# Substitutions in a minibinder against a Rathayibacter DUF222 protein

The binder covers a largely helical surface of a DUF222 domain-containing protein from Rathayibacter, where a nonpolar patch adjoins a stretch rich in glutamate. Every structure and binding outcome here is a prediction from modeled complexes, not a measurement.

Target sequence: MTGNESDDAAPADVRGRGDRAAAFARAAAPLRLAEAEELYAGYLEALADSDAYARGATRSETRDLVERSIRAEFAVAEGLPEQTVSRRLENAQLLFEHLPLTRALLAQARLHWEEGEAVCGDRGKPPRVLPRRSR

Starting binder, 82 residues: MKEKFYYKNSPERVKSLDEAMEKILKLLDGKSNDSVKDLKKAFKAYKELLTSPNRNDEELLKALQALLEALDKAAEEEEKKS

Computed backbone of the complex, before any changes:
């Protein structure tokens, strides 16, 4: 038995690679969620340490200041564009504050990460180049 | 309040990550290449920092990013075998 490298239009081989790519994407979701957890933890820590509240800022104003600061700090630390960090922080906030079922499915590797992002409302993202998509 | 935000040493979190890595490695089984070895090494490094009592948060974040990069690389190498 050899690896199948031919250009067959094949039902079984293509379906098998697609099933494997989906299984891989689901299995990776808890690791992707770990990044969201680190972002969310950093955000909550910055909220807890903020002195804007003592200076008369509203709760909403304090959140806005902290989010801008965390976006800038994490973008520098991670070498990512600020808009990317902002989007990931928003997704993390939703997963940890409002979407406990989605979060649990991601943690249990029962939902792949792009599906979790779609639930968060960030559905425009192209899928990652998964093995089943290569041609 | 910081106690809700801690990720260090949680047995449930570590178990969940171990289970995820085992599933990933089973899906990569039979593909014994350098990228799979690097993935295992990056996971070990991340997990050691995650459970370390004296870990630095920047080191933990960097180790996690390295793990995610190793994961992407292993997925790309799996695709290239064709």
């Amino acid at each position: 038995m050899t690896g199948n490298e031919s250009d067959d239009a094949a039902p079984a081989d293509v379906r098998g690679r697609g099933d494997r790519a989906a299984a891989f994407a689901r299995a990776a979701a808890p690791l992707r969620l770990a990044e969201a957890e680190e972002l969310y933890a950093g955000y909550l820590e910055a909220l807890a340490d903020s002195d804007a509240y003592a200076r008369g800022a509203t709760r909403s104003e304090t959140r806005d200041l902290v989010e801008r600061s965390i976006r800038a700090e994490f973008a520098v630390a991670e070498g990512l564009p600020e808009q990317t960090v902002s989007r990931r922080l928003e997704n993390a906030q939703l997963l940890f504050e409002h979407l406990p079922l989605t979060r649990a499915l991601l943690a249990q590797a029962r939902l792949h990460w792009e599906e979790g992002e779609a639930v968060c409302g960030d559905r425009g993202k192209p899928p990652r180049v998964l093995p089943r998509r290569s041609r | 309040m910081k106690e809700k935000f801690y990720y260090k040493n949680s047995p449930e979190r570590v178990k969940s990550l171990d289970e995820a890595m085992e599933k990933i490695l089973k899906l990569l089984d039979g593909k014994s290449n350098d990228s799979v070895k690097d993935l295992k090494k990056a996971f070990k490094a991340y997990k050691e920092l995650l459970t370390s009592p004296n870990r630095n948060d920047e080191e933990l974040l960097k180790a996690l990013q390295a793990l995610l990069e190793a994961l992407d690389k292993a997925a790309e190498e799996e695709e290239k075998k064709s």

Binder helices 1 and 3 flank the target's F24 and L31, and helix 3 continues along its E35, E38 and E78. Each mutant carries binder substitutions and is compared with the reference, the best design so far.

## M1Y and L27M

M1Y with L27M is predicted to hurt binding. Binder position 1 has no steady contact as either residue. In helix 1, L27 packs against the target's A23 and F24, whereas methionine meets R20 and A23, and the pose shifts. Losing the F24 contact may explain the cost. Neither substitution is kept.

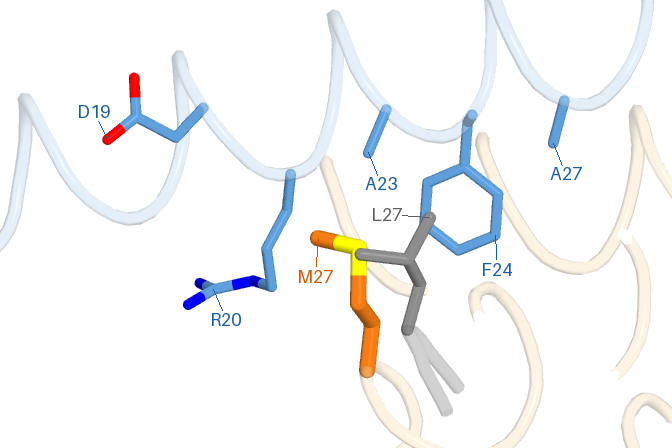
L27M near target R20, A23 and F24, with the old side chain gray, the new one orange and target residues blue. Dashes in these pictures mark polar contacts in a single prediction; the text follows the consensus of the predictions, so the two can differ.

## L64F and Q65K

The predicted outcome for L64F with Q65K is a large loss. In helix 3 of the reference, L64 rests on the target's A34 and E35, and Q65 on its E78. The mutant has no reliable pose and is dropped. A phenylalanine ring may be too bulky here, but the lysine could also contribute.

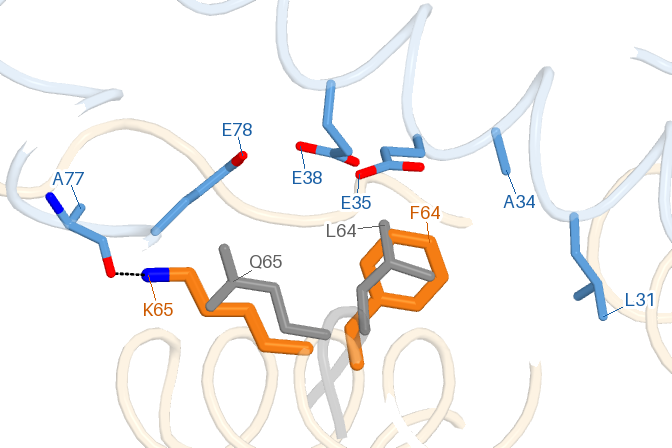
L64F and Q65K with target A34, E35 and E78.

## L64Y and A75I

Following L64Y and A75I, the modeled complex is much less stable. A75 originally touches the target's F24, but the mutant cannot be placed with confidence and is discarded. A second loss involving an aromatic at binder position 64 suggests limited room there, although neither mutant isolates that change.

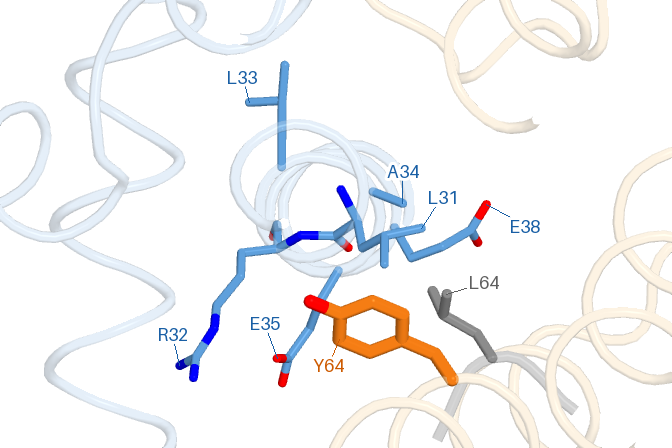
L64Y with target A34, E35 and E38.

## R13N and L17N

For R13N with L17N, the prediction is reduced binding. R13, in helix 1, forms salt bridges with the target's E37 and E38, which a short, neutral asparagine cannot replace. Binder N17 meets the target's L31 more closely than leucine does, and the pose shifts. The lost charge pairing is a plausible cause, and the reference stands.

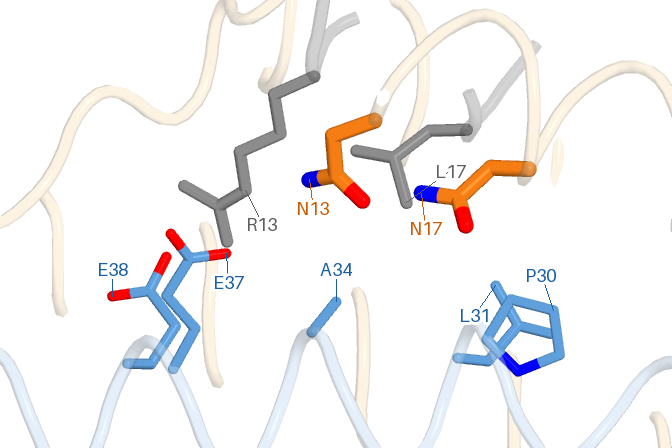
R13N and L17N with target L31, E37 and E38.

## L71Q and S82W

With L71Q and S82W in place, the target is predicted to be engaged far worse than by the reference. L71, in helix 3, packs against the target's F24, while the terminal S82 only grazes its R17. No dependable pose emerges, perhaps because a polar amide suits the nonpolar patch poorly. The pair is dropped.

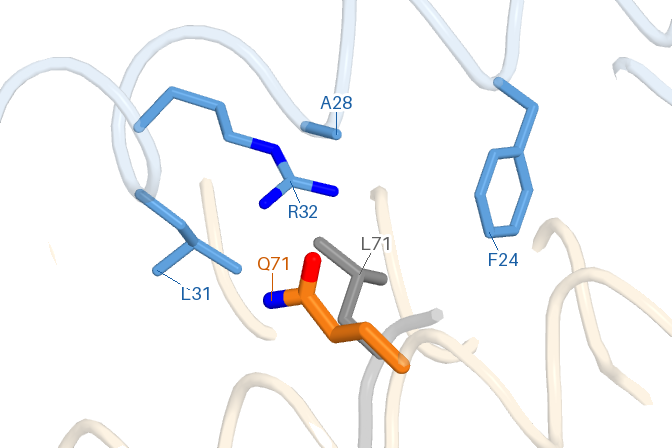
L71Q, overlaid on the reference pose, with target F24 and L31.

## L67F and A75K

If tested, L67F with A75K should come out far ahead of the reference. Both lie in helix 3. L67 only brushes the target's L31, whereas phenylalanine packs against it, and binder A20 gains an L31 contact as L68 loses one. K75 retains alanine's contact with target F24, presumably through its hydrocarbon stem. Fuller coverage of the patch may explain the gain, and both substitutions carry forward.

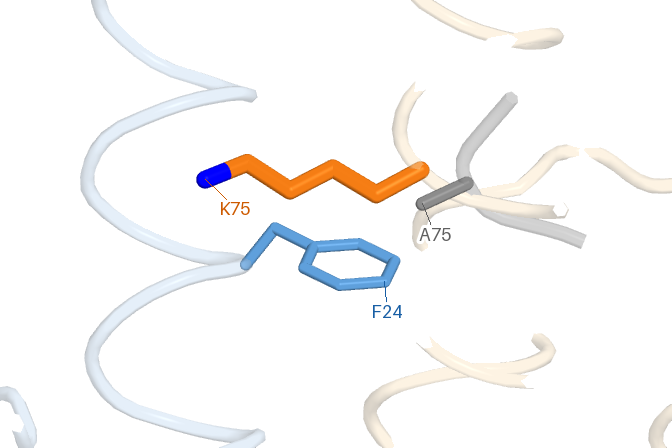
A75K beside target F24.

## D57H and K62R

D57H with K62R is predicted to help binding. D57, in helix 3, sits near the target's like-charged E45. Histidine removes that pairing, hydrogen bonds to the backbone of target E38, and contacts E38, A41, G42 and F74. R62 packs against target A77, which lysine scarcely reaches. Less repulsion and closer packing could both contribute, and this mutant becomes the reference.

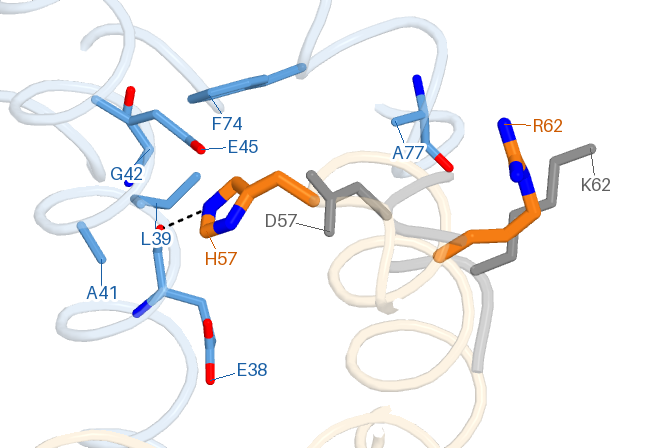
D57H and K62R with target E38, E45, F74 and A77.

## F43W and L68N

The computed outcome for F43W with L68N is a wash. From helix 2, tryptophan packs against the target's L31, which phenylalanine only skims. Asparagine in helix 3 gives up most of leucine's contact with target R32 and E35. A gain and a loss may cancel, and the reference is unchanged.

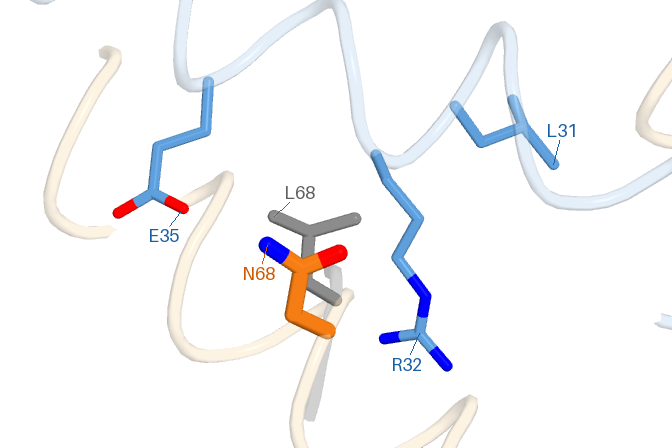
L68N with target L31, R32 and E35.

## E3K and Q65K

Following E3K and Q65K, the modeled complex is less stable. Binder position 3 has no lasting contact before or after. Q65 packs against the target's E78 and L80, while lysine makes only a hydrogen bond to the E78 backbone. Added positive charge apparently fails to repay the lost packing, and neither change is retained.

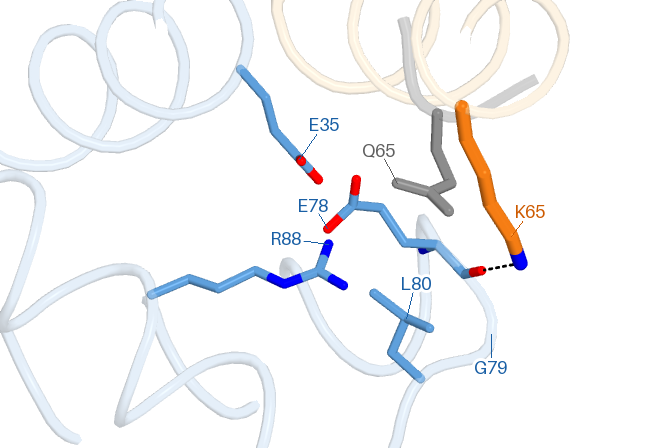
Q65K with target E78, L80 and R88.

## Y7F and L28V

Y7F with L28V is predicted to do essentially nothing to binding. Without its hydroxyl, the ring in the binder's N-terminal loop trades target E37 for A41. Valine in helix 1 preserves leucine's contact with target F24. Both changes appear tolerated, but the reference stays.

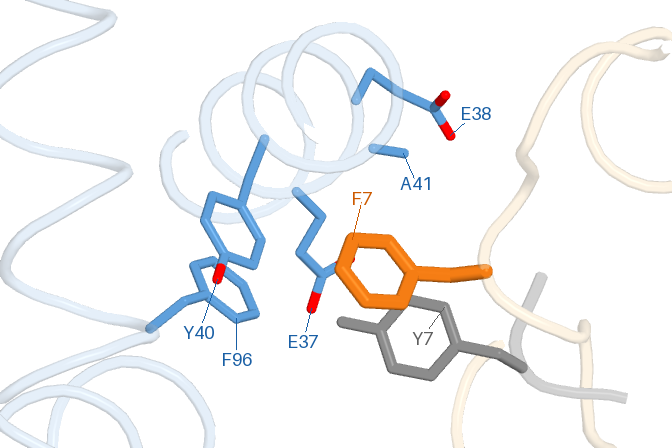
Y7F with target E37 and A41.

## Y46L and F67I

With Y46L and F67I in place, the target is expected to be engaged worse than by the reference. Position 46, in helix 2, loses its marginal contact with target A34. I67 still meets target L31, but binder A20 and I24 lose contact with target L31 and A28, respectively. Looser packing around the patch may contribute, and the mutant is set aside.

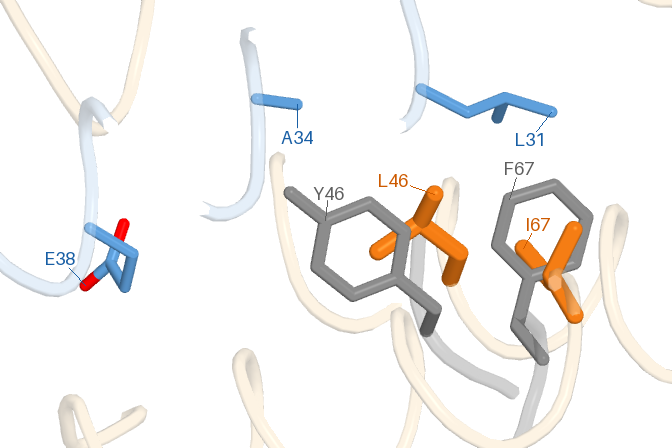
F67I and Y46L with target L31, A34 and E38.

## L60M and L61W

L60M with L61W should, by prediction, fall far behind the reference. Methionine keeps leucine's contact with target E38. L61, in helix 3, sits among the target's E38, L39, F74 and E78. Tryptophan exchanges E38 for E35 and adds a hydrogen bond to target E78, while binder Q65 loses target L80. These contacts do not explain so large a loss, though crowding is possible. Both changes are dropped.

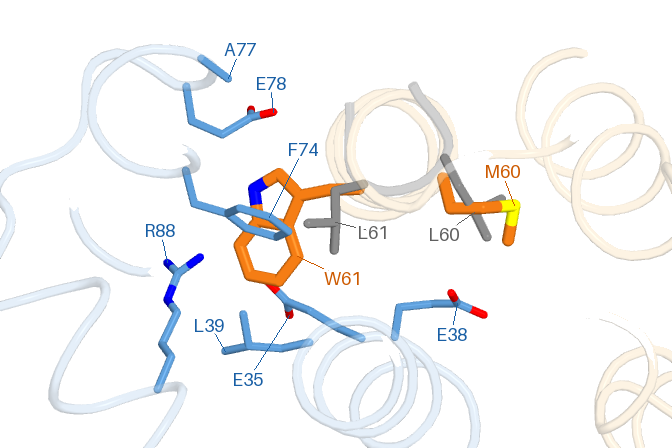
L61W and L60M with target E38, L39, F74 and E78.

## F43W and E58A

F43W with E58A is predicted to help binding. Tryptophan again packs against target L31, and binder Q65 gains a hydrogen bond to target R88. Alanine in helix 3 gives up most contact with target A77 but removes a negative charge near target E73. Since the earlier F43W mutant is level, relief of repulsion, retention of binder L68, or both may make the difference. This pair carries forward.

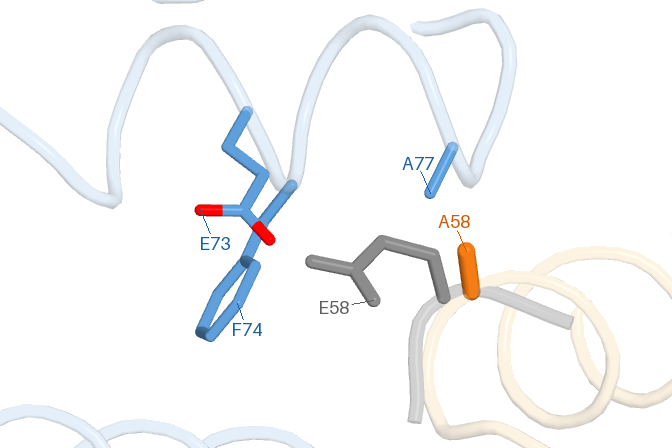
E58A with target E73, F74 and A77.

## K23L and L64I

The predicted outcome for K23L with L64I is no real change. Leucine in helix 1 packs against target A27, which lysine hardly meets. I64 keeps the target's A34 and E35 but loses E38. An aliphatic residue of leucine's size seems acceptable where the aromatics may not fit. The reference stands.

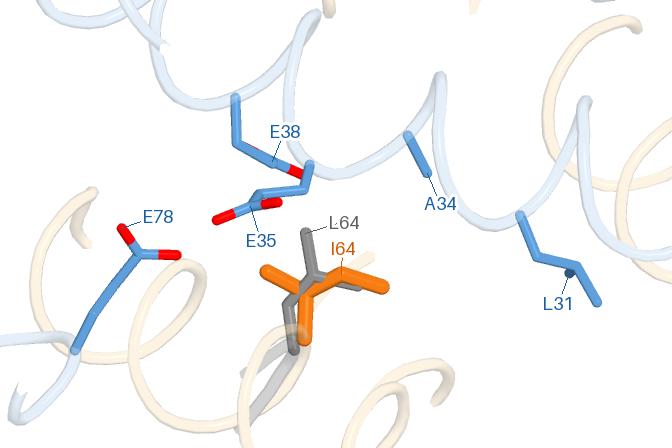
L64I with target A34, E35 and E38.

## F5W and F67L

Following F5W and F67L, the modeled complex is about equally stable. In the N-terminal loop, F5 covers the target's A41, L44 and E45, whereas tryptophan covers E37 and A41. L67 largely withdraws from target L31, and binder A20 and W43 lose it too. New hydrogen bonds from binder H57 to target E38 and E45 may compensate, so F67 is evidently not indispensable. Neither change is kept.

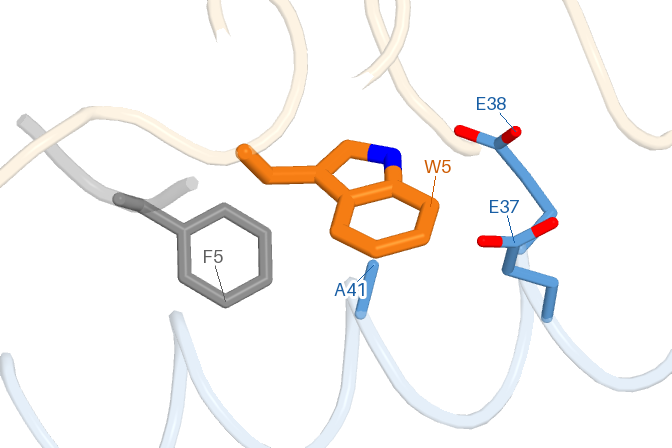
F5W, with the reference overlaid on the mutant pose, near target E37 and A41.

## L60N and F67N

For L60N with F67N, the prediction is sharply reduced binding. The original side chains pack against target E38 and L31, respectively, and the mutant has no trustworthy pose. Two small polar residues probably cannot replace that packing and may also weaken helix 3. The reference is retained.

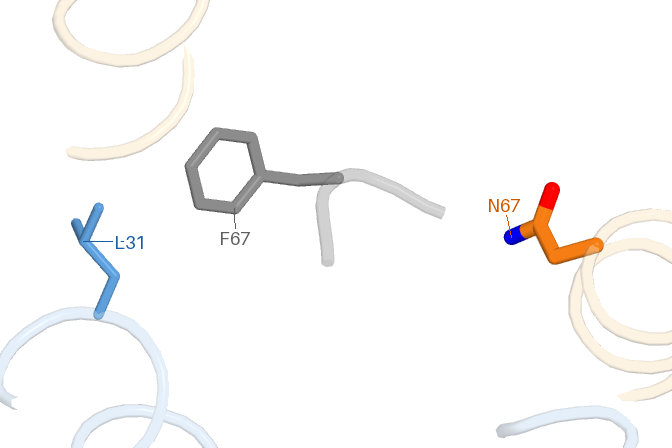
F67N, overlaid on the reference pose, beside target L31.

## R62V and L71Y

With R62V and L71Y in place, predicted engagement of the target is far worse than with the reference. Valine still touches target A77 but loses arginine's hydrogen bond to its backbone. Tyrosine keeps leucine's contacts with target F24 and L31, adds A27, and hydrogen bonds to the F24 and A28 backbone. However, binder A20 and W43 lose target L31, and I24 loses target A28. The larger ring may displace its neighbors, and the pair is dropped.

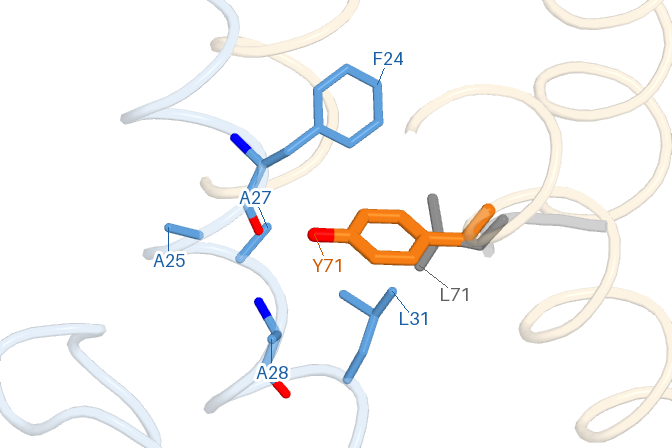
L71Y with target F24, A27, A28 and L31.

## The resulting design

The best design combines F43W, D57H, E58A, K62R, L67F and A75K. Its interface is modeled with confidence, and it is predicted to bind far better than the starting binder.

Final binder: MKEKFYYKNSPERVKSLDEAMEKILKLLDGKSNDSVKDLKKAWKAYKELLTSPNRNHAELLRALQAFLEALDKAKEEEEKKS

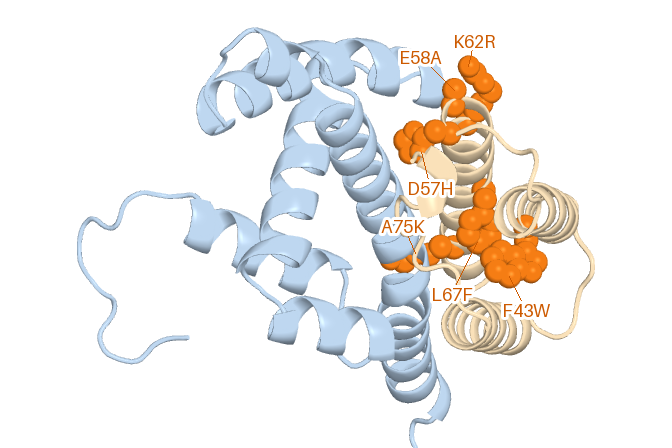
The whole final complex, with the target pale blue, the binder pale orange and side chains that differ from the start as orange spheres.

## What the target favors

Because substitutions come in pairs, preferences at single positions are inferences. The predictions favor nonpolar coverage of the target's F24 and L31, supplied by binder L17, A20, I24, L27, L28, W43, F67, L71 and the stem of K75. Along helix 3, they favor leucine at 60, 61 and 71, leucine or isoleucine at 64, and glutamine at 65.

Around that core, the modeled interface pairs binder R13 with target E37, binder D72 with target R32, and binder E78 with target R20. Binder H57 and R62 add hydrogen bonds to the target backbone. The predictions also favor removing acidic side chains at binder positions 57 and 58, near the target's E45 and E73.

Changes to avoid, on this evidence, are aromatics at binder positions 61, 64 and 71, polar amides at 60, 67 and 71, lysine at 65, and loss of the arginine at 13. A new hydrogen bond does not ensure better predicted binding when the surrounding packing is disturbed.